Nanobody variants against the bacterial UPF0102 protein CL633_03490

The target is UPF0102 protein CL633_03490, with the sequence: MKTIKKQFGDLGEQIAQKYLKKNKYQILEQNFQKPWGEIDIIAKLGNDIIFIEVKTKSAGISDEYGLPEEEVNYWKQKKLIRTAETYLMEKDFSENVNWQIDVIAILLYWQTRKAKLRHLKNAVY

The starting nanobody, numbered sequentially along its chain, is: QLQLVESGGGLVQAGGSMRLSCAASRNTATYLMGWHRQAPGKQRELVAKILYDVPKYADSVKGRFTISRDNTKNTVYLQMNSLKVEDTAVYYCAALSLRLKARYWGQGTQVTVSS

Here is the predicted structure of the unmutated complex.
Amino acid sequence: MKTIKKQFGDLGEQIAQKYLKKNKYQILEQNFQKPWGEIDIIAKLGNDIIFIEVKTKSAGISDEYGLPEEEVNYWKQKKLIRTAETYLMEKDFSENVNWQIDVIAILLYWQTRKAKLRHLKNAVY
Amino acid sequence: QLQLVESGGGLVQAGGSMRLSCAASRNTATYLMGWHRQAPGKQRELVAKILYDVPKYADSVKGRFTISRDNTKNTVYLQMNSLKVEDTAVYYCAALSLRLKARYWGQGTQVTVSS
């Protein structure tokens, strides 16, 4: 049985995927994991490979919560970069492939079943 | 500027073994390191590559060659076992930064496998 935190994370990733498909991204892979790190969503936009970290937070009826912190700490950034590079190496992408790491921040309003989403392009480098 | 110097090449009989070394002038721990080879009249081809601790090999060398790295010595190795005449080539060390899209090559070391 999934924890409540896992259930919110899963919903956030579903919302992110729907957003990405609507915006003409092709989803290549989800939950790509290595012992040293993980990538939530890997997508293609044209010839670009986009690695996506999804950050999800829930909000109550009270209005004290904004979107999740969009910055990714130094250690998480290193893990994301390493994992993205490993994906590119394993899939034999050209050394000249364009790629970037984005953050999608999602705030869930579970009482009203609404969400706010912000897509920060090239947020980890 | 990153400099790469290969060593360990030479003449070896078929069935024999040889170990190539590639010494880097500075830290390459975050680089995709690799060995390529170019036989006469052929294009340069990937032999093996390693990113962090994850290696990958061309099908023609799987089970015979092993790539490894020692980041404390800034050195990458290619252990070549069960050598065949068709392994004869100039072997080049390469370092690639996927983030900077910068690639560096060594000058190459000749490996000749005699029958």

All structures and outcomes described here are computed predictions that have not been checked by experiment.

The first mutant is Leu32Phe + Ile50Val + Leu51Phe. In the starting nanobody, the initial template, Leu32 in CDR1 and Leu51 in CDR2 rest on target Met89, which Ile50 only grazes, and Leu51 also meets target Glu85. The mutant ranks worse. The model cannot place it reliably; two rings may crowd the helix at Met89, but no single substitution can be blamed.

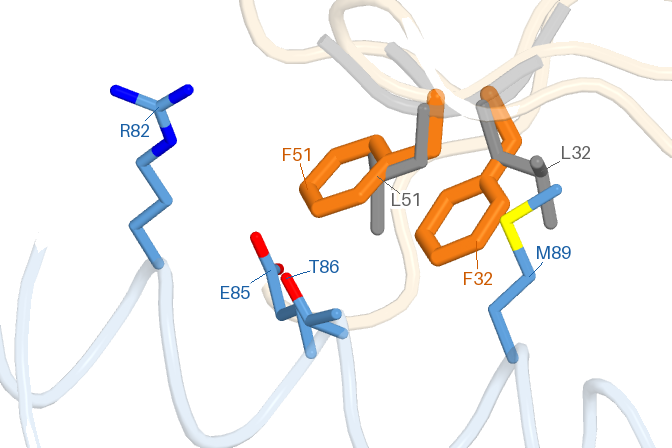
Leu51Phe and Leu32Phe by target Arg82, Glu85, Thr86 and Met89, with old side chains gray, new ones orange and target residues blue. Throughout, dashed lines are the polar contacts of just the one model drawn; the description keeps to bonds found in a majority of the models.

Arg103Tyr replaces a CDR3 arginine that lies against target Glu95 and forms a salt bridge with it. The predicted effect is negative, and no dependable pose emerges. Tyrosine has no positive charge to offer this acidic loop residue, which probably accounts for the loss.

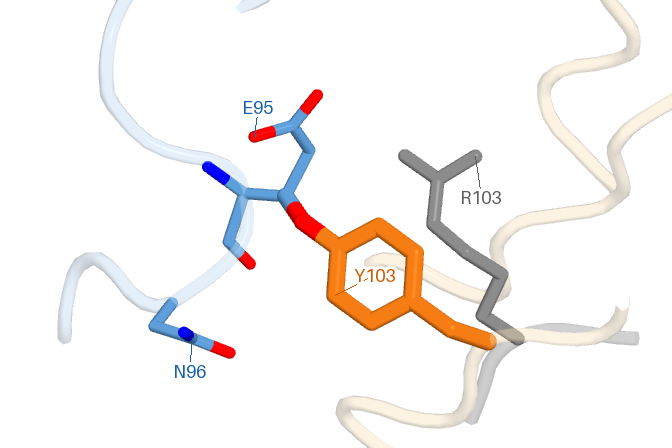
Arg103Tyr beside target Glu95 and Asn96.

Leu32Val shortens the CDR1 side chain that touches target Met89. It comes out far ahead in the prediction and becomes the template. Valine keeps that contact while the surroundings adjust: binder Val54 reaches target Thr86, binder Leu98 reaches target Leu88, and binder Arg99 leaves target Trp99 and Tyr125 and rests on Glu85. The smaller residue may let the nearby loops settle against the helix.

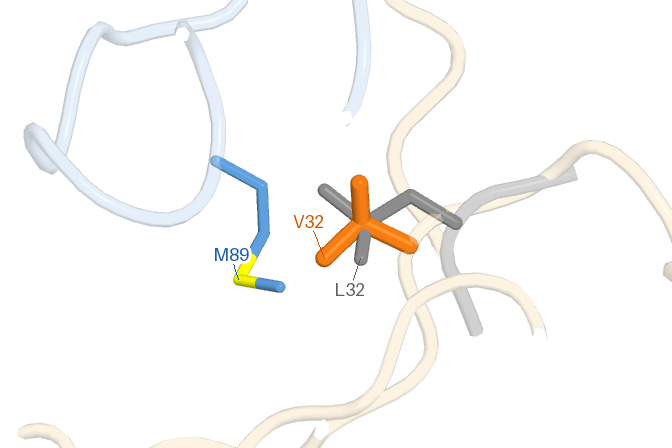
Leu32Val next to target Met89.

Tyr52Leu + Arg103Lys alters two loops. In CDR2, Tyr52 leans on target Arg82 and hydrogen-bonds to Glu85, while Arg103 pairs with target Glu95. This mutant ranks far worse. Leu52 touches target Trp36 and Arg82 but cannot make the hydrogen bond, and Lys103 meets Glu95 without a salt bridge. Binder Val54 also loses target Thr86. Either missing polar interaction could be responsible.

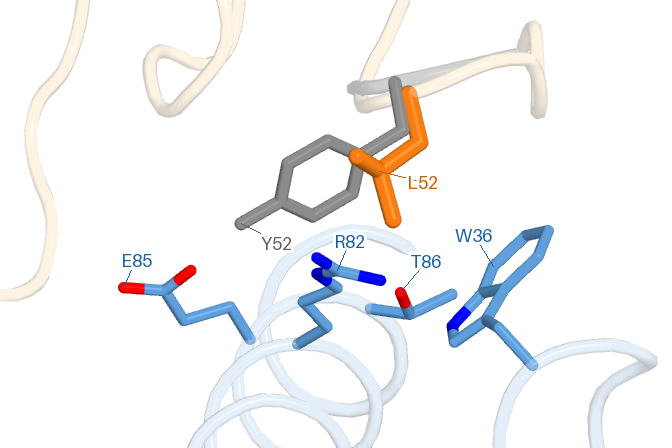
Tyr52Leu among target Trp36, Arg82, Glu85 and Thr86.

Tyr52Trp + Asp53Tyr + Leu98Phe changes the same tyrosine, an adjacent aspartate that skims target Arg82, and a CDR3 leucine that contacts target Glu85, Leu88 and Trp99, the last also through a backbone hydrogen bond. The predicted effect is positive, and all three substitutions enter the template. Trp52 keeps only Arg82, Tyr53 finds target Trp36, and Phe98 extends to target Met89, Phe93, Ser94 and Val97. Better filling of this largely hydrophobic pocket may outweigh the loss of polar interactions, including binder Arg99's salt bridge to Glu85, though this mutant alone cannot assign the credit.

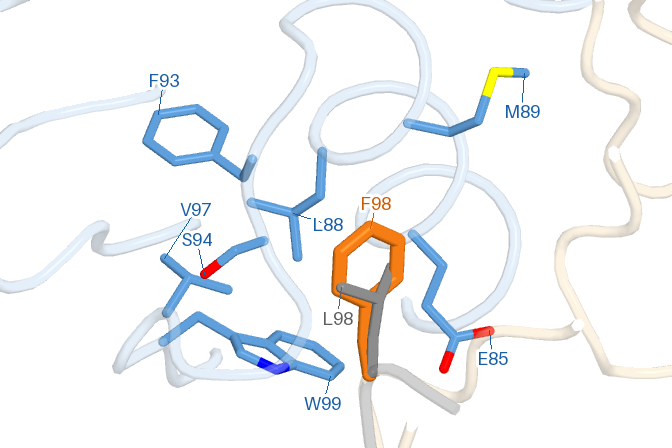
Leu98Phe amid target Glu85, Leu88, Met89, Phe93, Ser94, Val97 and Trp99.

In Val54Ala + Leu96Ile + Phe98Gly, the outgoing CDR2 valine touches target Trp36, Thr86 and Met89, the CDR3 leucine lies on target Glu95, and the phenylalanine occupies the pocket. The mutant falls far behind in the prediction, and its placement is uncertain. Glycine would leave the pocket empty and make CDR3 more flexible, a plausible main cause.

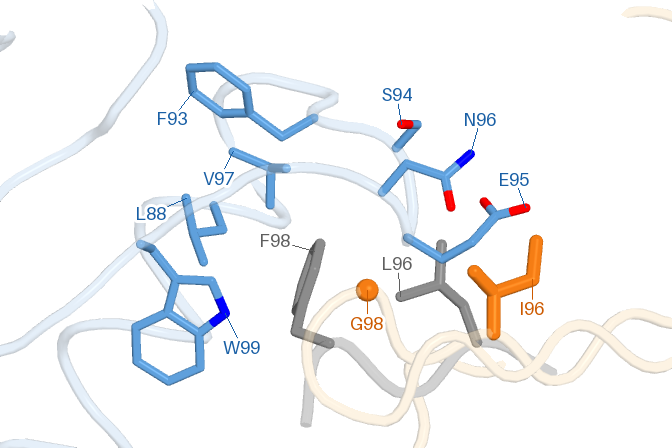
Phe98Gly and Leu96Ile laid onto the template's pose, with target Leu88, Phe93, Glu95, Val97 and Trp99.

Phe98Tyr + Ala102Val adds a hydroxyl to the ring in the pocket and enlarges a CDR3 alanine that hardly reaches target Glu95. The ranking is about the same, so the template stays. Tyr98 retains the ring's contacts and hydrogen-bonds to the target backbone at Leu88, Met89 and Phe93, while Val102 remains peripheral. The new bonds may only repay the cost of taking the hydroxyl out of water.

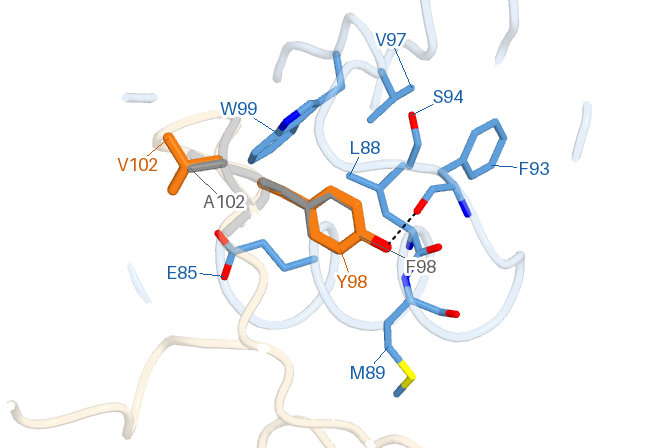
Phe98Tyr and Ala102Val, with target residues including Leu88, Met89, Phe93 and Trp99.

Tyr53Leu + Leu96Asn + Phe98Ile exchanges the residues that meet target Trp36, Glu95 and the pocket, respectively. The predicted effect is strongly negative. There is no trustworthy pose to read contacts from, but branched isoleucine may fit the pocket less well than a flat ring, and asparagine gives up leucine's nonpolar surface.

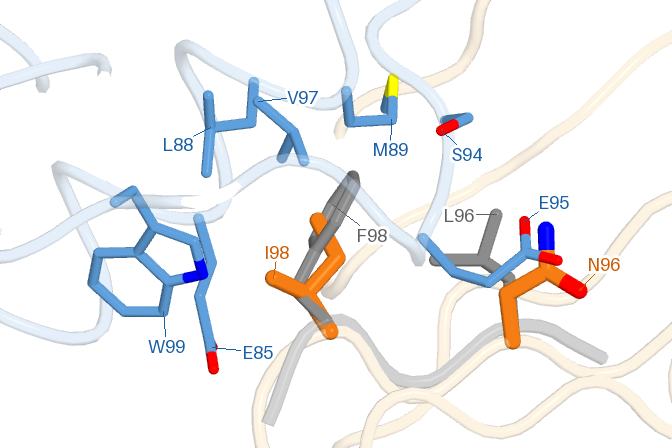
Phe98Ile and Leu96Asn near target Leu88, Met89, Glu95, Val97 and Trp99.

Leu96Thr + Ser97Arg changes CDR3 neighbors at target Glu95, which the leucine presses against and the serine only brushes. It ranks far worse. Thr96 still touches Glu95, but Arg97 finds no lasting partner. Binder Lys49 gives up its bonds to target Asp92 and the Met89 backbone and pairs with Glu95, and binder Val54 loses target Trp36. The substitutions seem to disturb the seating of CDR2.

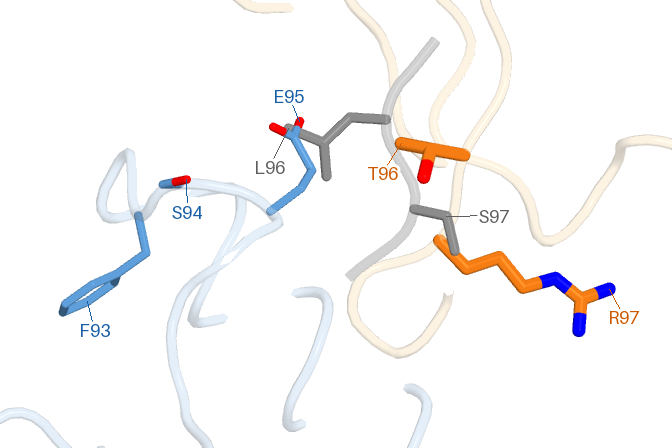
Leu96Thr and Ser97Arg along target Phe93, Ser94 and Glu95.

Val54Ala + Lys101Arg trims the valine on target Trp36, Thr86 and Met89 and replaces a CDR3 lysine that hydrogen-bonds to the backbone of target Val97. It comes out about level and is not kept. Ala54 holds only Trp36, whereas Arg101 keeps the Val97 bond and adds others to target Asn98 and the Asn96 backbone. A loss and a gain may cancel, or both may be minor.

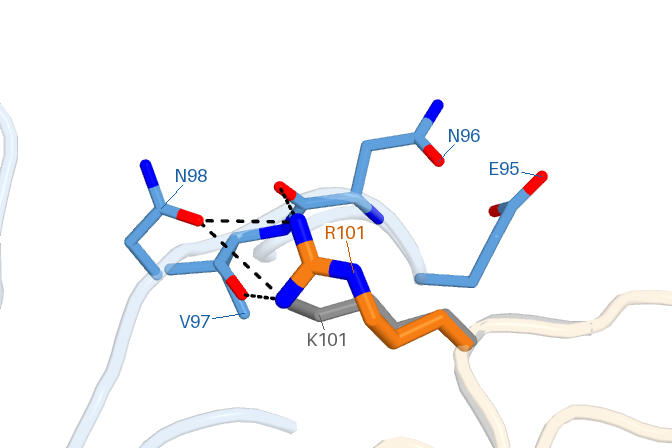
Lys101Arg beside target Glu95, Asn96, Val97 and Asn98.

Val32Leu + Leu96Tyr + Arg103Asn affects the valine on target Met89 and both residues lying against target Glu95. The prediction puts it far behind. Leu32 still meets Met89, and Tyr96 and Asn103 both hydrogen-bond to Glu95, but the salt bridge is gone and binder Phe98 loses target Phe93 and Val97. Neutral hydrogen bonds may be a poor exchange for a charge pair and a well-seated ring.

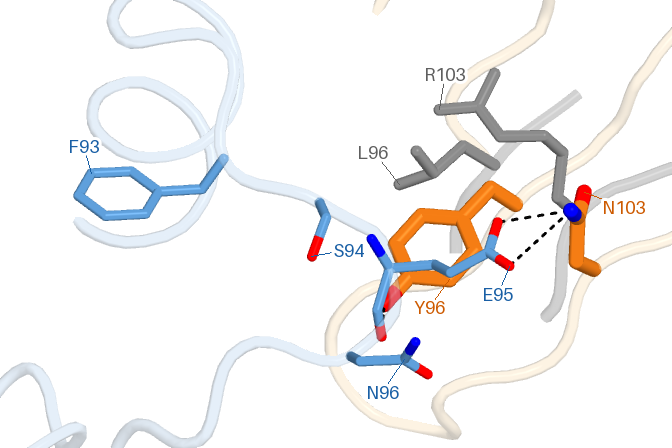
Leu96Tyr and Arg103Asn by target Phe93, Ser94, Glu95 and Asn96.

Leu51His + Leu96Tyr + Arg103Tyr replaces the same pair at target Glu95, along with the leucine on target Glu85 and Met89. A large negative effect is predicted, and the model settles on no clear binding mode. Likely contributors are a polar histidine against the methionine and two bulky, uncharged rings around Glu95.

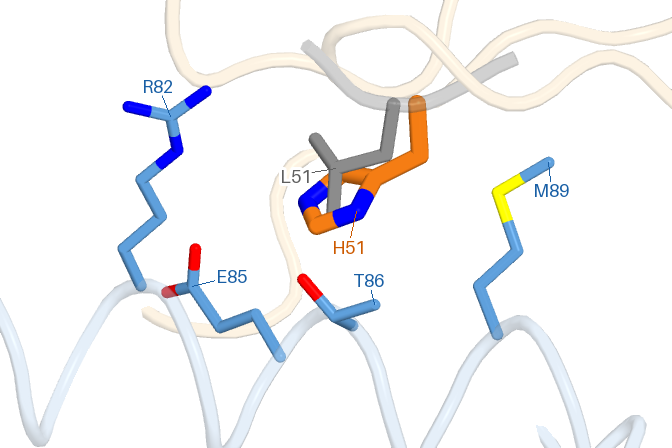
Leu51His facing target Arg82, Glu85, Thr86 and Met89.

Leu51Val + Tyr53Phe + Arg103Gln changes that leucine again, together with the tyrosine on target Trp36 and the arginine paired with target Glu95. This mutant ranks far worse. Val51 keeps target Met89 but trades Glu85 for Thr86, Phe53 has no stable contact, and Gln103 scarcely reaches Glu95. The lost salt bridge is a reasonable suspect, since every mutant lacking Arg103 has fallen behind.

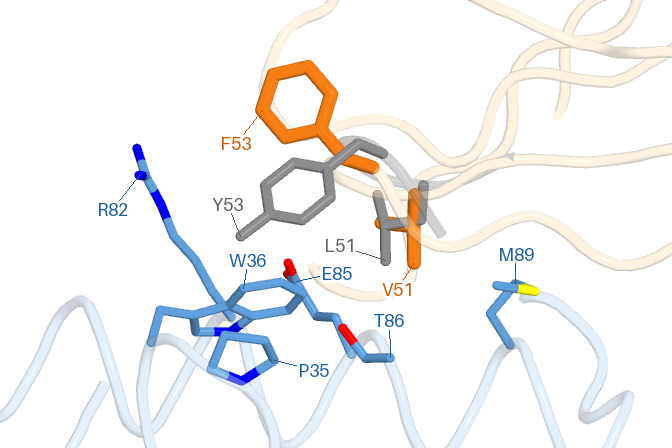
Leu51Val and Tyr53Phe with target Pro35, Trp36, Arg82, Glu85, Thr86 and Met89.

Val32Arg puts a long, charged side chain where valine touches target Met89. It comes out far behind, with no reliable pose. The site probably has neither room for arginine nor a way to satisfy its charge.

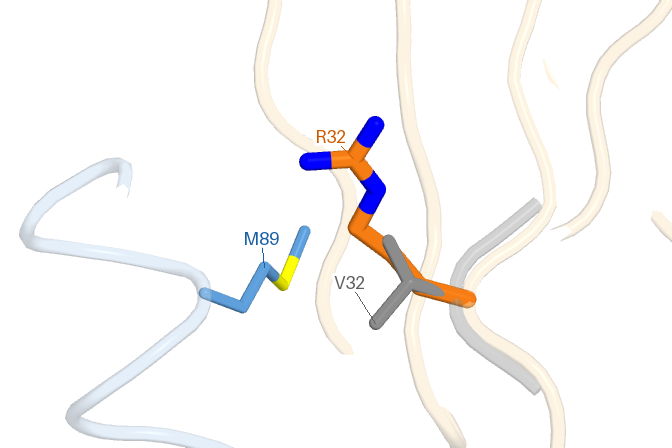
Val32Arg next to target Met89.

Val32Leu + Trp52Tyr + Tyr53Asp restores the starting residues at positions touching target Met89, Arg82 and Trp36, respectively. The predicted effect is about neutral, and the template is unchanged. Leu32 and Tyr52 keep their partners, Tyr52 regains its hydrogen bond to target Glu85, and Asp53 makes no persistent contact. This mutant is the starting nanobody with only Leu98Phe, so its standing points to Phe98 as a major gain. Valine's earlier advantage at position 32 is either smaller here or offset by the other substitutions.

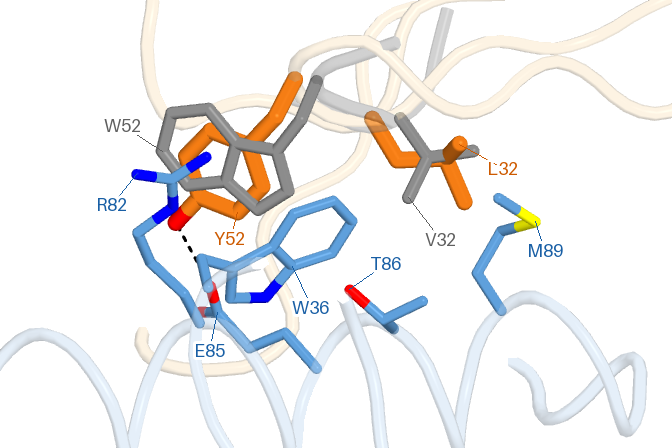
Trp52Tyr and Val32Leu with target Trp36, Arg82, Glu85, Thr86 and Met89.

Phe98Tyr alone modifies the ring lying between target Leu88, Met89, Phe93, Val97 and Trp99. It ranks about the same, and Phe98 stays. Tyr98 again bonds to the target backbone at Leu88, Met89 and Phe93, and through its own backbone to Trp99. The ring, common to both residues, appears to supply most of the benefit.

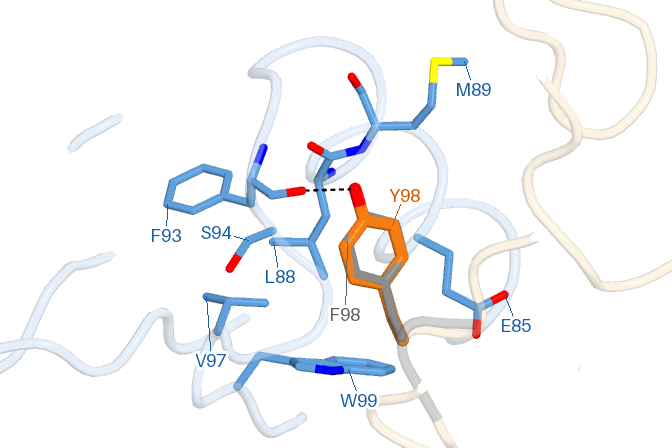
Phe98Tyr amid target Glu85, Leu88, Met89, Phe93, Ser94, Val97 and Trp99.

Trp52Tyr + Tyr53Gly replaces the CDR2 aromatics resting on target Arg82 and Trp36. The mutant ranks better and becomes the template. Tyr52 now touches both of those residues and hydrogen-bonds to target Glu85, which also recovers its salt bridge with binder Arg99. Gly53 has no steady partner, but its backbone freedom may help the tyrosine settle; the two effects are not separated.

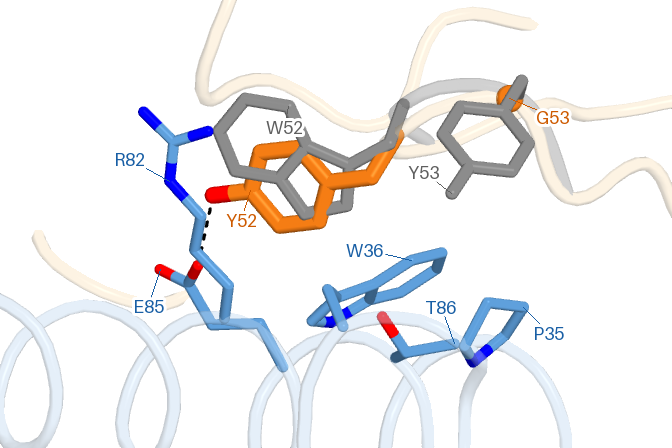
Trp52Tyr and Tyr53Gly by target Pro35, Trp36, Arg82, Glu85 and Thr86.

The best design overall carries Leu32Val + Asp53Gly + Leu98Phe, ranks far better than the start and has a confidently modelled interface. Its sequence is: QLQLVESGGGLVQAGGSMRLSCAASRNTATYVMGWHRQAPGKQRELVAKILYGVPKYADSVKGRFTISRDNTKNTVYLQMNSLKVEDTAVYYCAALSFRLKARYWGQGTQVTVSS

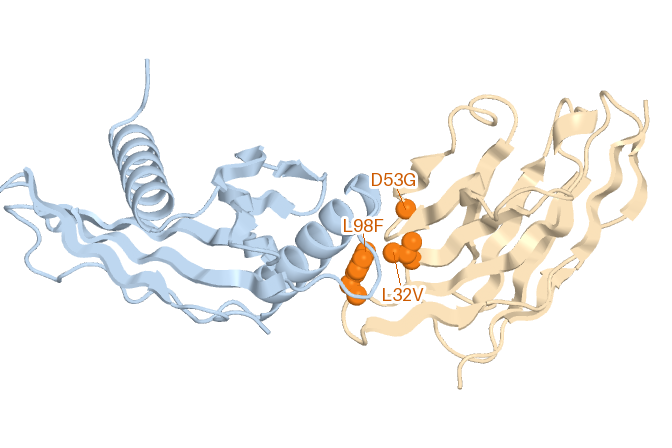
The final complex, with the target pale blue, the binder pale orange and side chains that differ from the start as orange spheres.

The predictions favor a binder with an aromatic ring, phenylalanine or tyrosine, at position 98, filling the pocket lined by target Leu88, Met89, Phe93, Val97 and Trp99. Around target Met89 they favor modest aliphatic side chains: Val32, Leu51 and Val54, although Leu32 and Ala54 are tolerated in some combinations. Tyr52 followed by Gly53 suits the patch formed by target Trp36, Arg82 and Glu85.

Positive charges meet the target's acidic residues in the best model, with binder Arg103 on Glu95, binder Lys49 and Lys56 on Asp92, and binder Arg99 on Glu85. Of these, only Arg103 is tested by substitution, and the predictions favor keeping it. Lysine or arginine at position 101 can bond to the target backbone at Val97. Leu96 also seems worth keeping, though it is never changed alone. The predictions argue against arginine at position 32 and, on the weaker evidence of combined substitutions, against replacing Leu51 or removing the rings at positions 52 and 98.